User: The target is the periplasmic component/surface adhesin of an ABC-type metal ion transport system from Pseudomonadota.

Target sequence: MLSRTLSALAAALTIVSPIAHAEKAHVHGVAELNVGVDKDTLRIALESPLENLLGFERVPKSDKELDKVRRMASQLRQADKLFLPTPGAGCKLVNVKLESAVLDPALLGEAPVAAASPGQAAARTPQPGAKPAHADLDGEFVFQCAQPAALQGLEVKLFDAFPGYRQIRAQVVTAKRQSAARLSPKANTLNW

Starting minibinder: SLEELKEIRDSLAKLFYELMKLYGEVSSSGVPNEELKEFIRRLAPVVFETAEEVVEEIAEEEAQ

Backbone model:
């Protein structure tokens, strides 16, 4: 038993080294969702191409595009309407963080980036020879649950709020279980 | 032993959670480090797959 355990750990570390290249591709209509629980805290991380949320993947230029970003941010900040943990766990939304390399933090409802001088605001401008910024939205949603032992799953309502999603690749790891699922409009519940 | 496997499972779950938290902190730092974010993205699947293997081993031991 102990030797099988040690071999499994070593093989796992060796086997997964080549997977790094899979993280480069954006697939429109698809997002990544990671879910973790530590004590009474449920943490949900969303990684999505902006196309799924906005219908475009660039710095917004028009008032219409700016309004779309503000509406997206407003919807995402109502995360207790998008992510519904097991009701009996008594979870309440306590924090939302939204970030994108191509969107002003103020449009996302974040505090202004803490720049010590005006020169740091210019650092958001693309540099000659620099690798293009990723056009993703990174969202972090934190819930505190009164009865975390009652958590059994999560209903994900992103498909209703953002019709650009076709599939969400979801993973959950807790102290007692791990689970993976491909969520869709017809099957939007992550269980663990 | 089964108890050792459960301790490893618990540690991997904590590690996965802490990687998620660190990713959020790097993302909100005001000067994002894309290389560090990418490293965390690559590491999180390793932790998930390792946890999956440990959970499977626990299930095998409990079935005996």
């Amino acid at each position: 038993m102990l030797s099988r355990t040690l071999s499994a750990l070593a093989a796992a570390l060796t086997i997964v080294s080549p997977i790094a290249h899979a993280e480069k591709a954006h697939v429109h209509g698809v997002a990544e969702l990671n879910v973790g629980v530590d004590k009474d805290t449920l943490r949900i991380a969303l990684e999505s191409p902006l196309e799924n949320l906005l219908g475009f993947e660039r710095v917004p230029k028009s008032d219409k595009e700016l309004d779309k970003v503000r509406r997206m941010a407003s919807q995402l900040r109502q995360a207790d309407k998008l992510f519904l943990p097991t009701p009996g766990a008594g979870c309440k939304l306590v924090n939302v963080k939204l970030e994108s390399a191509v969107l002003d933090p103020a449009l996302l409802g974040e505090a202004p980036v803490a720049a010590a001088s005006p020169g740091q605001a210019a650092a958001r401008t693309p540099q000659p020879g620099a690798k293009p910024a990723h056009a993703d939205l990174d969202g972090e949603f934190v819930f505190q649950c009164a009865q975390p032992a009652a958590l059994q799953g999560l209903e994900v309502k992103l498909f209703d709020a953002f019709p650009g999603y076709r599939q969400i690749r979801a993973q959950v790891v807790t102290a007692k279980r791990q689970s993976a699922a491909r969520l869709s409009p017809k099957a939007n519940t992550l269980n663990w | 032993s089964l108890e050792e496997l459960k301790e490893i499972r618990d540690s991997l779950a904590k590690l996965f959670y802490e990687l998620m938290k660190l990713y959020g902190e790097v993302s909100s730092s005001g000067v994002p480090n894309e290389e560090l974010k990418e490293f965390i993205r690559r590491l999180a699947p390793v932790v998930f797959e390792t946890a999956e293997e440990v959970v499977e081993e626990i299930a095998e031991e409990e079935a005996q």

Reply: All structures and binding outcomes here are computed predictions, with no experiments behind them.

User: Binder Asp10, in the first helix, only grazes target Ala175. Would D10W strengthen the grip?

Reply: No, the predicted grip is far weaker, with no reliable pose. The bulky indole may not fit beside this target loop.

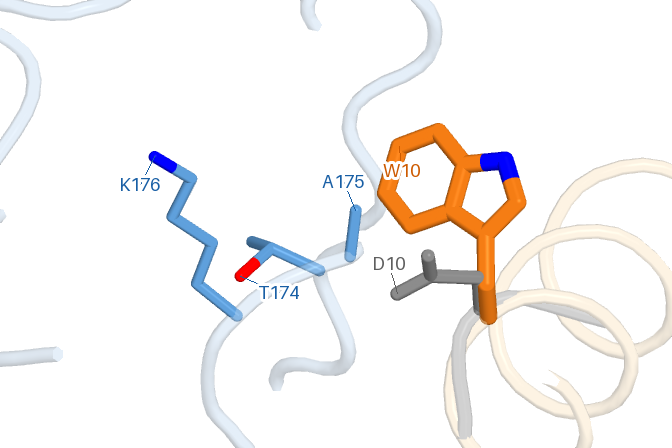
D10W near target Thr174, Ala175 and Lys176, with the old side chain gray, the new orange and the target's residues blue. Each close-up shows one of several predicted models, with close polar atoms joined by dashes; the discussion ignores those that don't recur across predictions.

User: In the binder's second helix, Arg41 forms a salt bridge with target Glu47, while Glu52 touches target Gln178 and Glu53 target Ala12. Does R41I+E52Q+E53M hurt binding?

Reply: Yes, predicted binding suffers badly, and the placement becomes uncertain. Isoleucine cannot pair with an acid, but no substitution can be singled out.

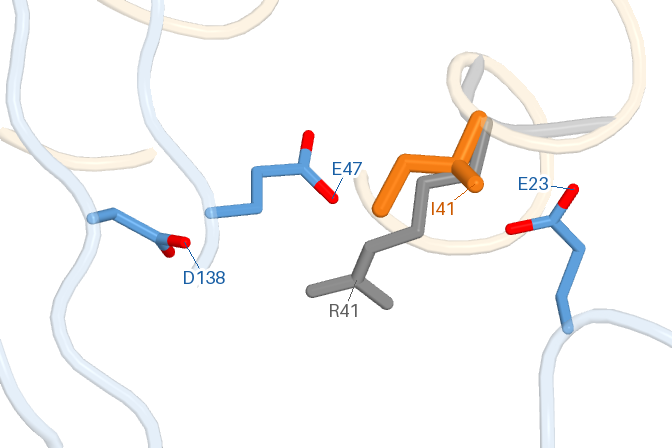
R41I with target Glu23, Glu47 and Asp138.

User: Evaluate D10W+E52T+E61V. Binder Asp10, Glu52 and Glu61 meet target Ala175, Gln178 and Met1, respectively.

Reply: Predicted affinity falls steeply, leaving no trustworthy pose. D10W does that alone, so this candidate says little about the other substitutions.

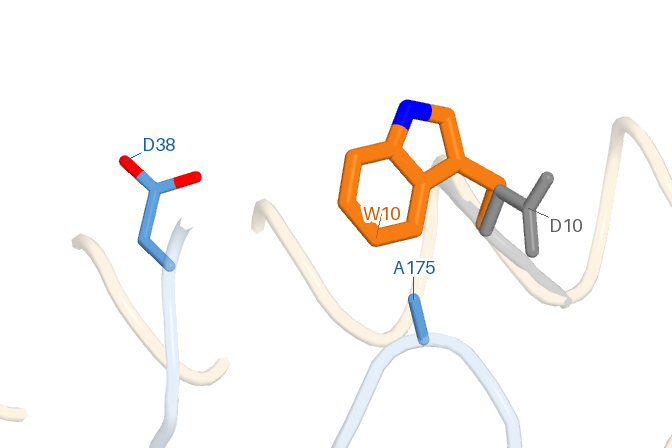
D10W with target Asp38 and Ala175.

User: Binder Phe16 rests on target Asn34 and Val173, Glu34 brushes target His134, and Glu38 has no lasting contact. What does F16L+E34L+E38D do to affinity?

Reply: It lowers it sharply in the prediction, and no clear pose emerges. Leucine may cover the target's strands less well than a ring, though the accompanying substitutions could also matter.

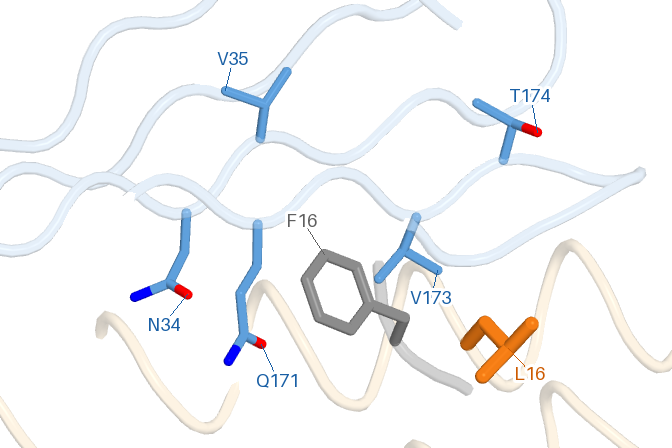
F16L with target Asn34, Val35 and Val173.

User: Binder Phe48, in the second helix, lies across target Gln171, Val173, Gln178, Ser179 and Ala180. Would F48V tighten the hold?

Reply: No, the modelled hold weakens, and the binder has no dependable position. Valine is hydrophobic too, but probably too short to span this patch of strands.

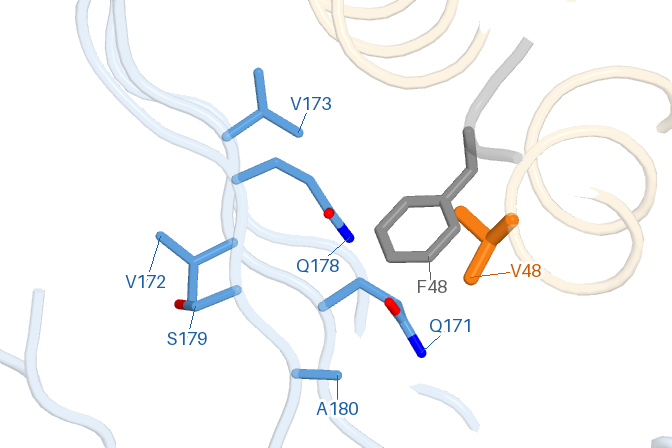
F48V with target Gln171, Val173, Gln178 and Ala180.

User: Binder Arg9 hydrogen-bonds to the backbone of target Ala175, and binder Ser27 touches target Glu99. Does R9A+S27E harm binding?

Reply: Yes, predicted binding is far worse, with no settled arrangement. Alanine may not reach the target loop, and the new glutamate may repel Glu99. Either could be responsible.

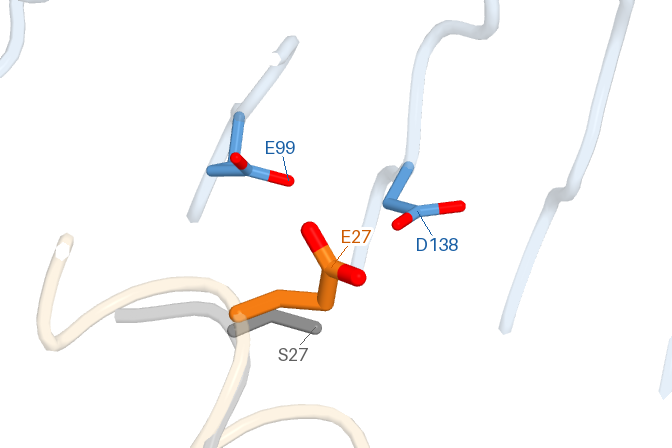
S27E with target Glu99 and Asp138.

User: Evaluate R41N+E61I. Binder Arg41 pairs with target Glu47, and binder Glu61 touches target Met1.

Reply: Computed affinity decreases greatly, and the pose is unreliable. Both candidates that remove Arg41 fare poorly, suggesting that a positive charge near Glu47 matters, though neither isolates it.

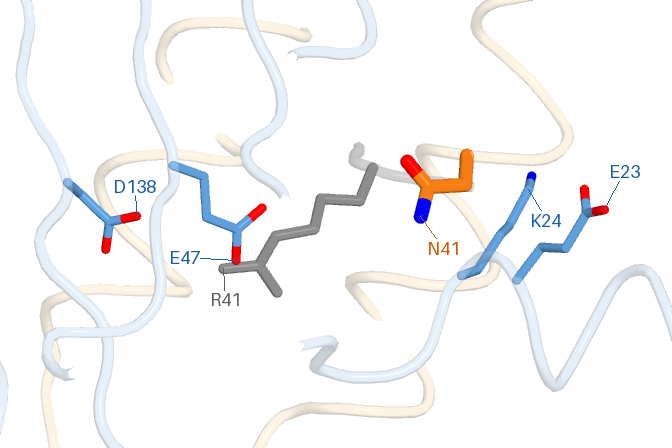
R41N with target Glu23, Lys24, Glu47 and Asp138.

User: Binder Lys14, in the first helix, lies against target Asp38 in a salt bridge. Tell me what K14N does to affinity.

Reply: It lowers predicted affinity a great deal, with no convincing pose. Asparagine is shorter and neutral, so it may remove an anchor this starting design needs.

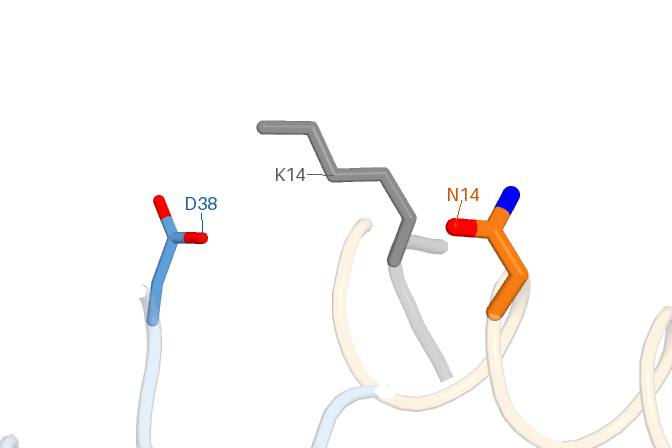
K14N with target Asp38.

User: Would K14L+Y23F strengthen the grip? Besides the Lys14 salt bridge, it involves binder Tyr23, which touches and hydrogen-bonds to target Asp138.

Reply: No, the expected grip is much weaker, and the binder's position is unresolved. Both substitutions remove a polar partner for a target aspartate, and their effects cannot be separated.

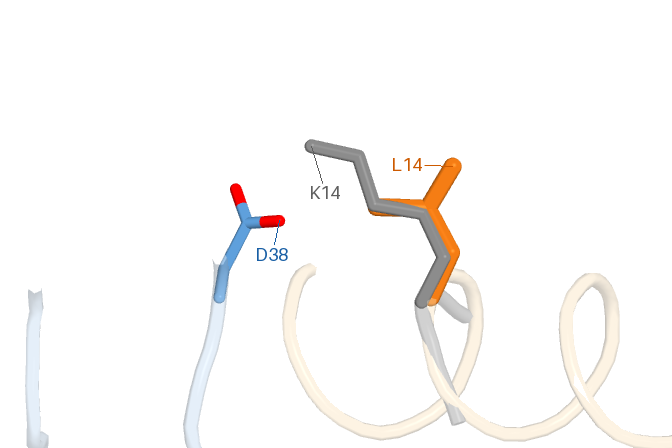
K14L with target Asp38.

User: Does K14A, alone at that same contact with target Asp38, hurt binding?

Reply: Yes, severely in the prediction, again without a credible pose. Polar, hydrophobic and small replacements all fare badly, which points to lysine's charge or reach. The starting sequence remains the best design so far.

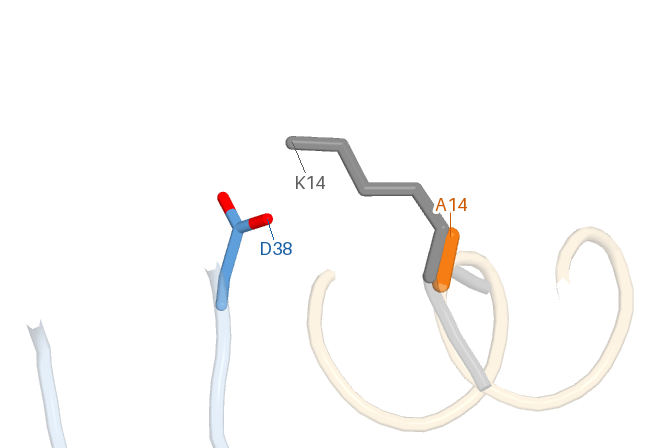
K14A with target Asp38.

User: Evaluate E52Q by itself, where binder Glu52 rests against target Gln178.

Reply: Predicted affinity increases, making this the best design so far. Binder Gln52 still touches Gln178, but the pose shifts, and binder Leu5 and Glu61 lose contact with target Thr5 and Met1. A neutral amide may suit this uncharged neighbor better, though the contacts do not explain the gain. The earlier loss with E52Q therefore probably comes from R41I or E53M.

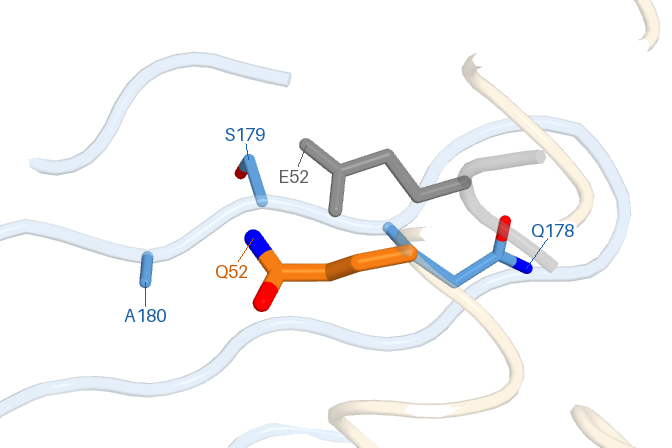
E52Q with target Gln178, Ser179 and Ala180.

User: With Gln52 kept, what does I8V+F16L+E53R do to affinity? Binder Ile8 has no stable contact, Phe16 sits on target Asn34 and Val173, and Glu53 now skims target Ile15.

Reply: It lowers modelled affinity drastically, and no pose is well supported. F16L again appears in a poor candidate, hinting that the ring matters without proving it.

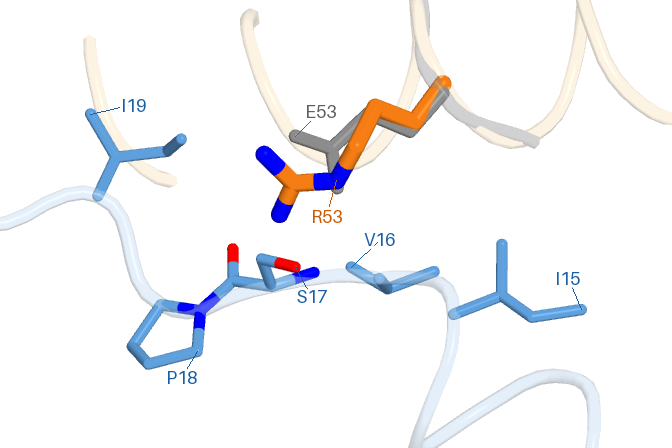
E53R with target Ile15, Val16, Ser17, Pro18 and Ile19.

User: Binder Ala44, in the second helix, makes no consistent target contact. Would adding A44R to the E52Q design strengthen the grip?

Reply: Yes, it strengthens predicted binding and becomes the best design so far. Binder Arg44 takes over the salt bridge to target Glu47 from Arg41. Binder Tyr23 also gains contact with Glu47, while binder Val55 leaves target Gln178. Position 44 may offer a positive side chain a better approach to this acid.

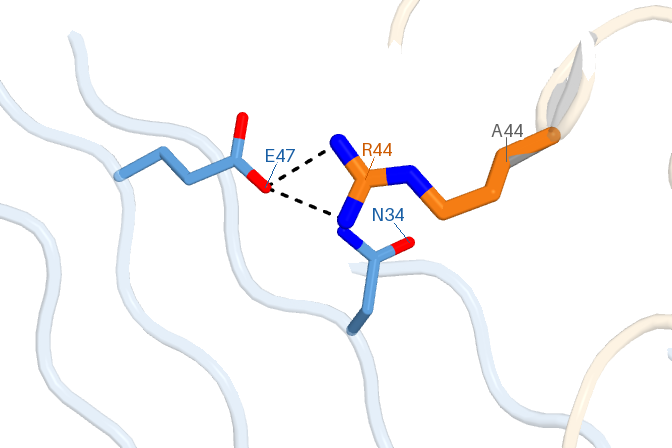
A44R with target Asn34 and Glu47.

User: Does Y17F+M20L+K21Q hurt that design? In the first helix, binder Tyr17 covers target Gly36, Val37, Asp38 and Arg43, hydrogen-bonding to the last. Binder Met20 touches target Asn34, Val35, Gly36 and Arg43, and binder Lys21 also lies against Arg43.

Reply: No, it helps in the prediction, and all three substitutions join the best design so far. Phe17 gives up the hydrogen bond but keeps the packing and adds target Thr41. Leu20 keeps its neighbors except Gly36, and Gln21 touches Arg43 without a like charge.

Elsewhere, binder Arg9 regains its hydrogen bond to target Ala175, binder Arg44 reaches target Asn34, and binder Glu18 no longer sits close to the similarly charged target Asp38. Less repulsion and better packing are plausible causes, but no substitution earns the credit alone.

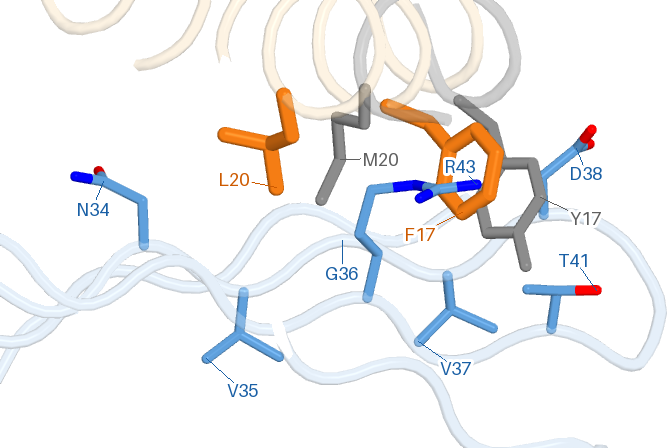
Y17F and M20L with target Asn34, Val35, Gly36, Val37, Asp38, Thr41 and Arg43.

User: Evaluate R9F+P45Q on top of that. Binder Arg9 touches target Ala175 and bonds to its backbone, while binder Pro45 has no persistent contact.

Reply: Predicted affinity increases, and both substitutions are kept. Phe9 trades the hydrogen bond for packing along target Ala175, Lys176, Arg177 and Gln178. Gln45 hydrogen-bonds to target Gln171, and binder Phe16 gains contact with target Gly36.

The new ring may suit this basic loop better than arginine, and replacing proline may ease the second helix, but neither is tested alone. Binder Lys14 loses its salt bridge to target Asp38, so that pairing seems dispensable in this version.

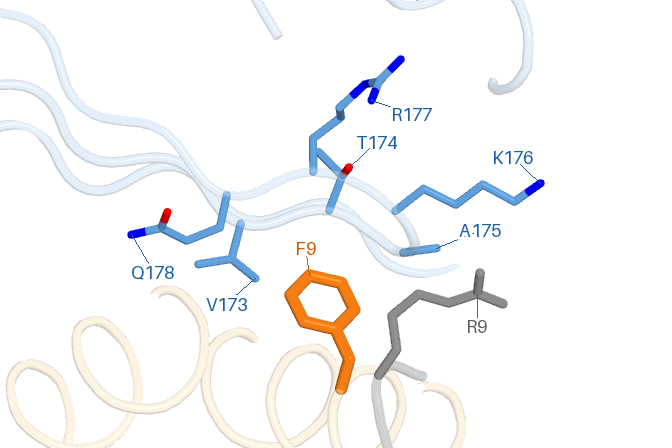
R9F with target Ala175, Lys176, Arg177 and Gln178.

User: Which design is best overall?

Reply: The one carrying R9F+Y17F+M20L+K21Q+A44R+P45Q+E52Q. Its predicted binding is far better than the starting design's, and its interface is modelled with confidence.

Final sequence: SLEELKEIFDSLAKLFFELLQLYGEVSSSGVPNEELKEFIRRLRQVVFETAQEVVEEIAEEEAQ

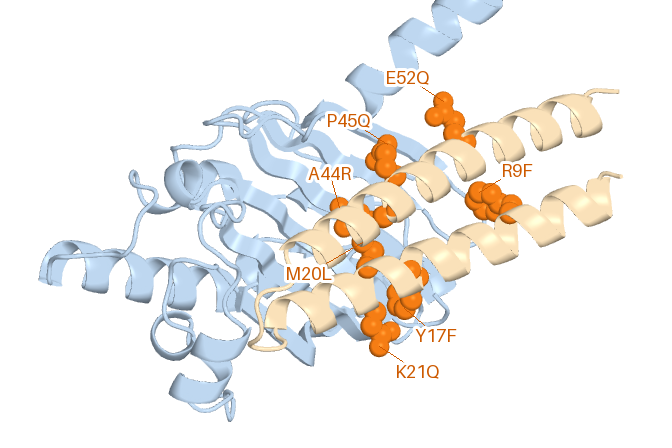
The final complex, with the target pale blue, the binder pale orange and the side chains that differ from the start as orange spheres.

User: What does this target want from a binder?

Reply: The predictions favor broad hydrophobic side chains over the target's strands and adjoining loop. Binder Phe48 covers the patch around target Val173 and Ala180, Phe9 follows target Ala175 to Gln178, and Phe16, Phe17 and Leu20 cover target Asn34 to Asp38 and Arg43. Of these, only position 48 is tested alone.

Around that core, they favor positive or hydrogen-bonding partners for the target's acids: binder Arg44 for Glu47, Lys37 for Glu99 and Asp138, and Tyr23 for Asp138. Neutral amides suit binder positions 21, 45 and 52, facing target Arg43, Gln171 and Gln178. The gains from Arg44 and Gln52 are the ones shown in isolation.

The predictions argue against tryptophan at binder position 10, shrinking Phe48, and replacing Lys14, at least in the starting design. More tentatively, they discourage shrinking Phe16, leaving target Glu47 without a positive partner, and placing like charges beside target Arg43 or Glu99.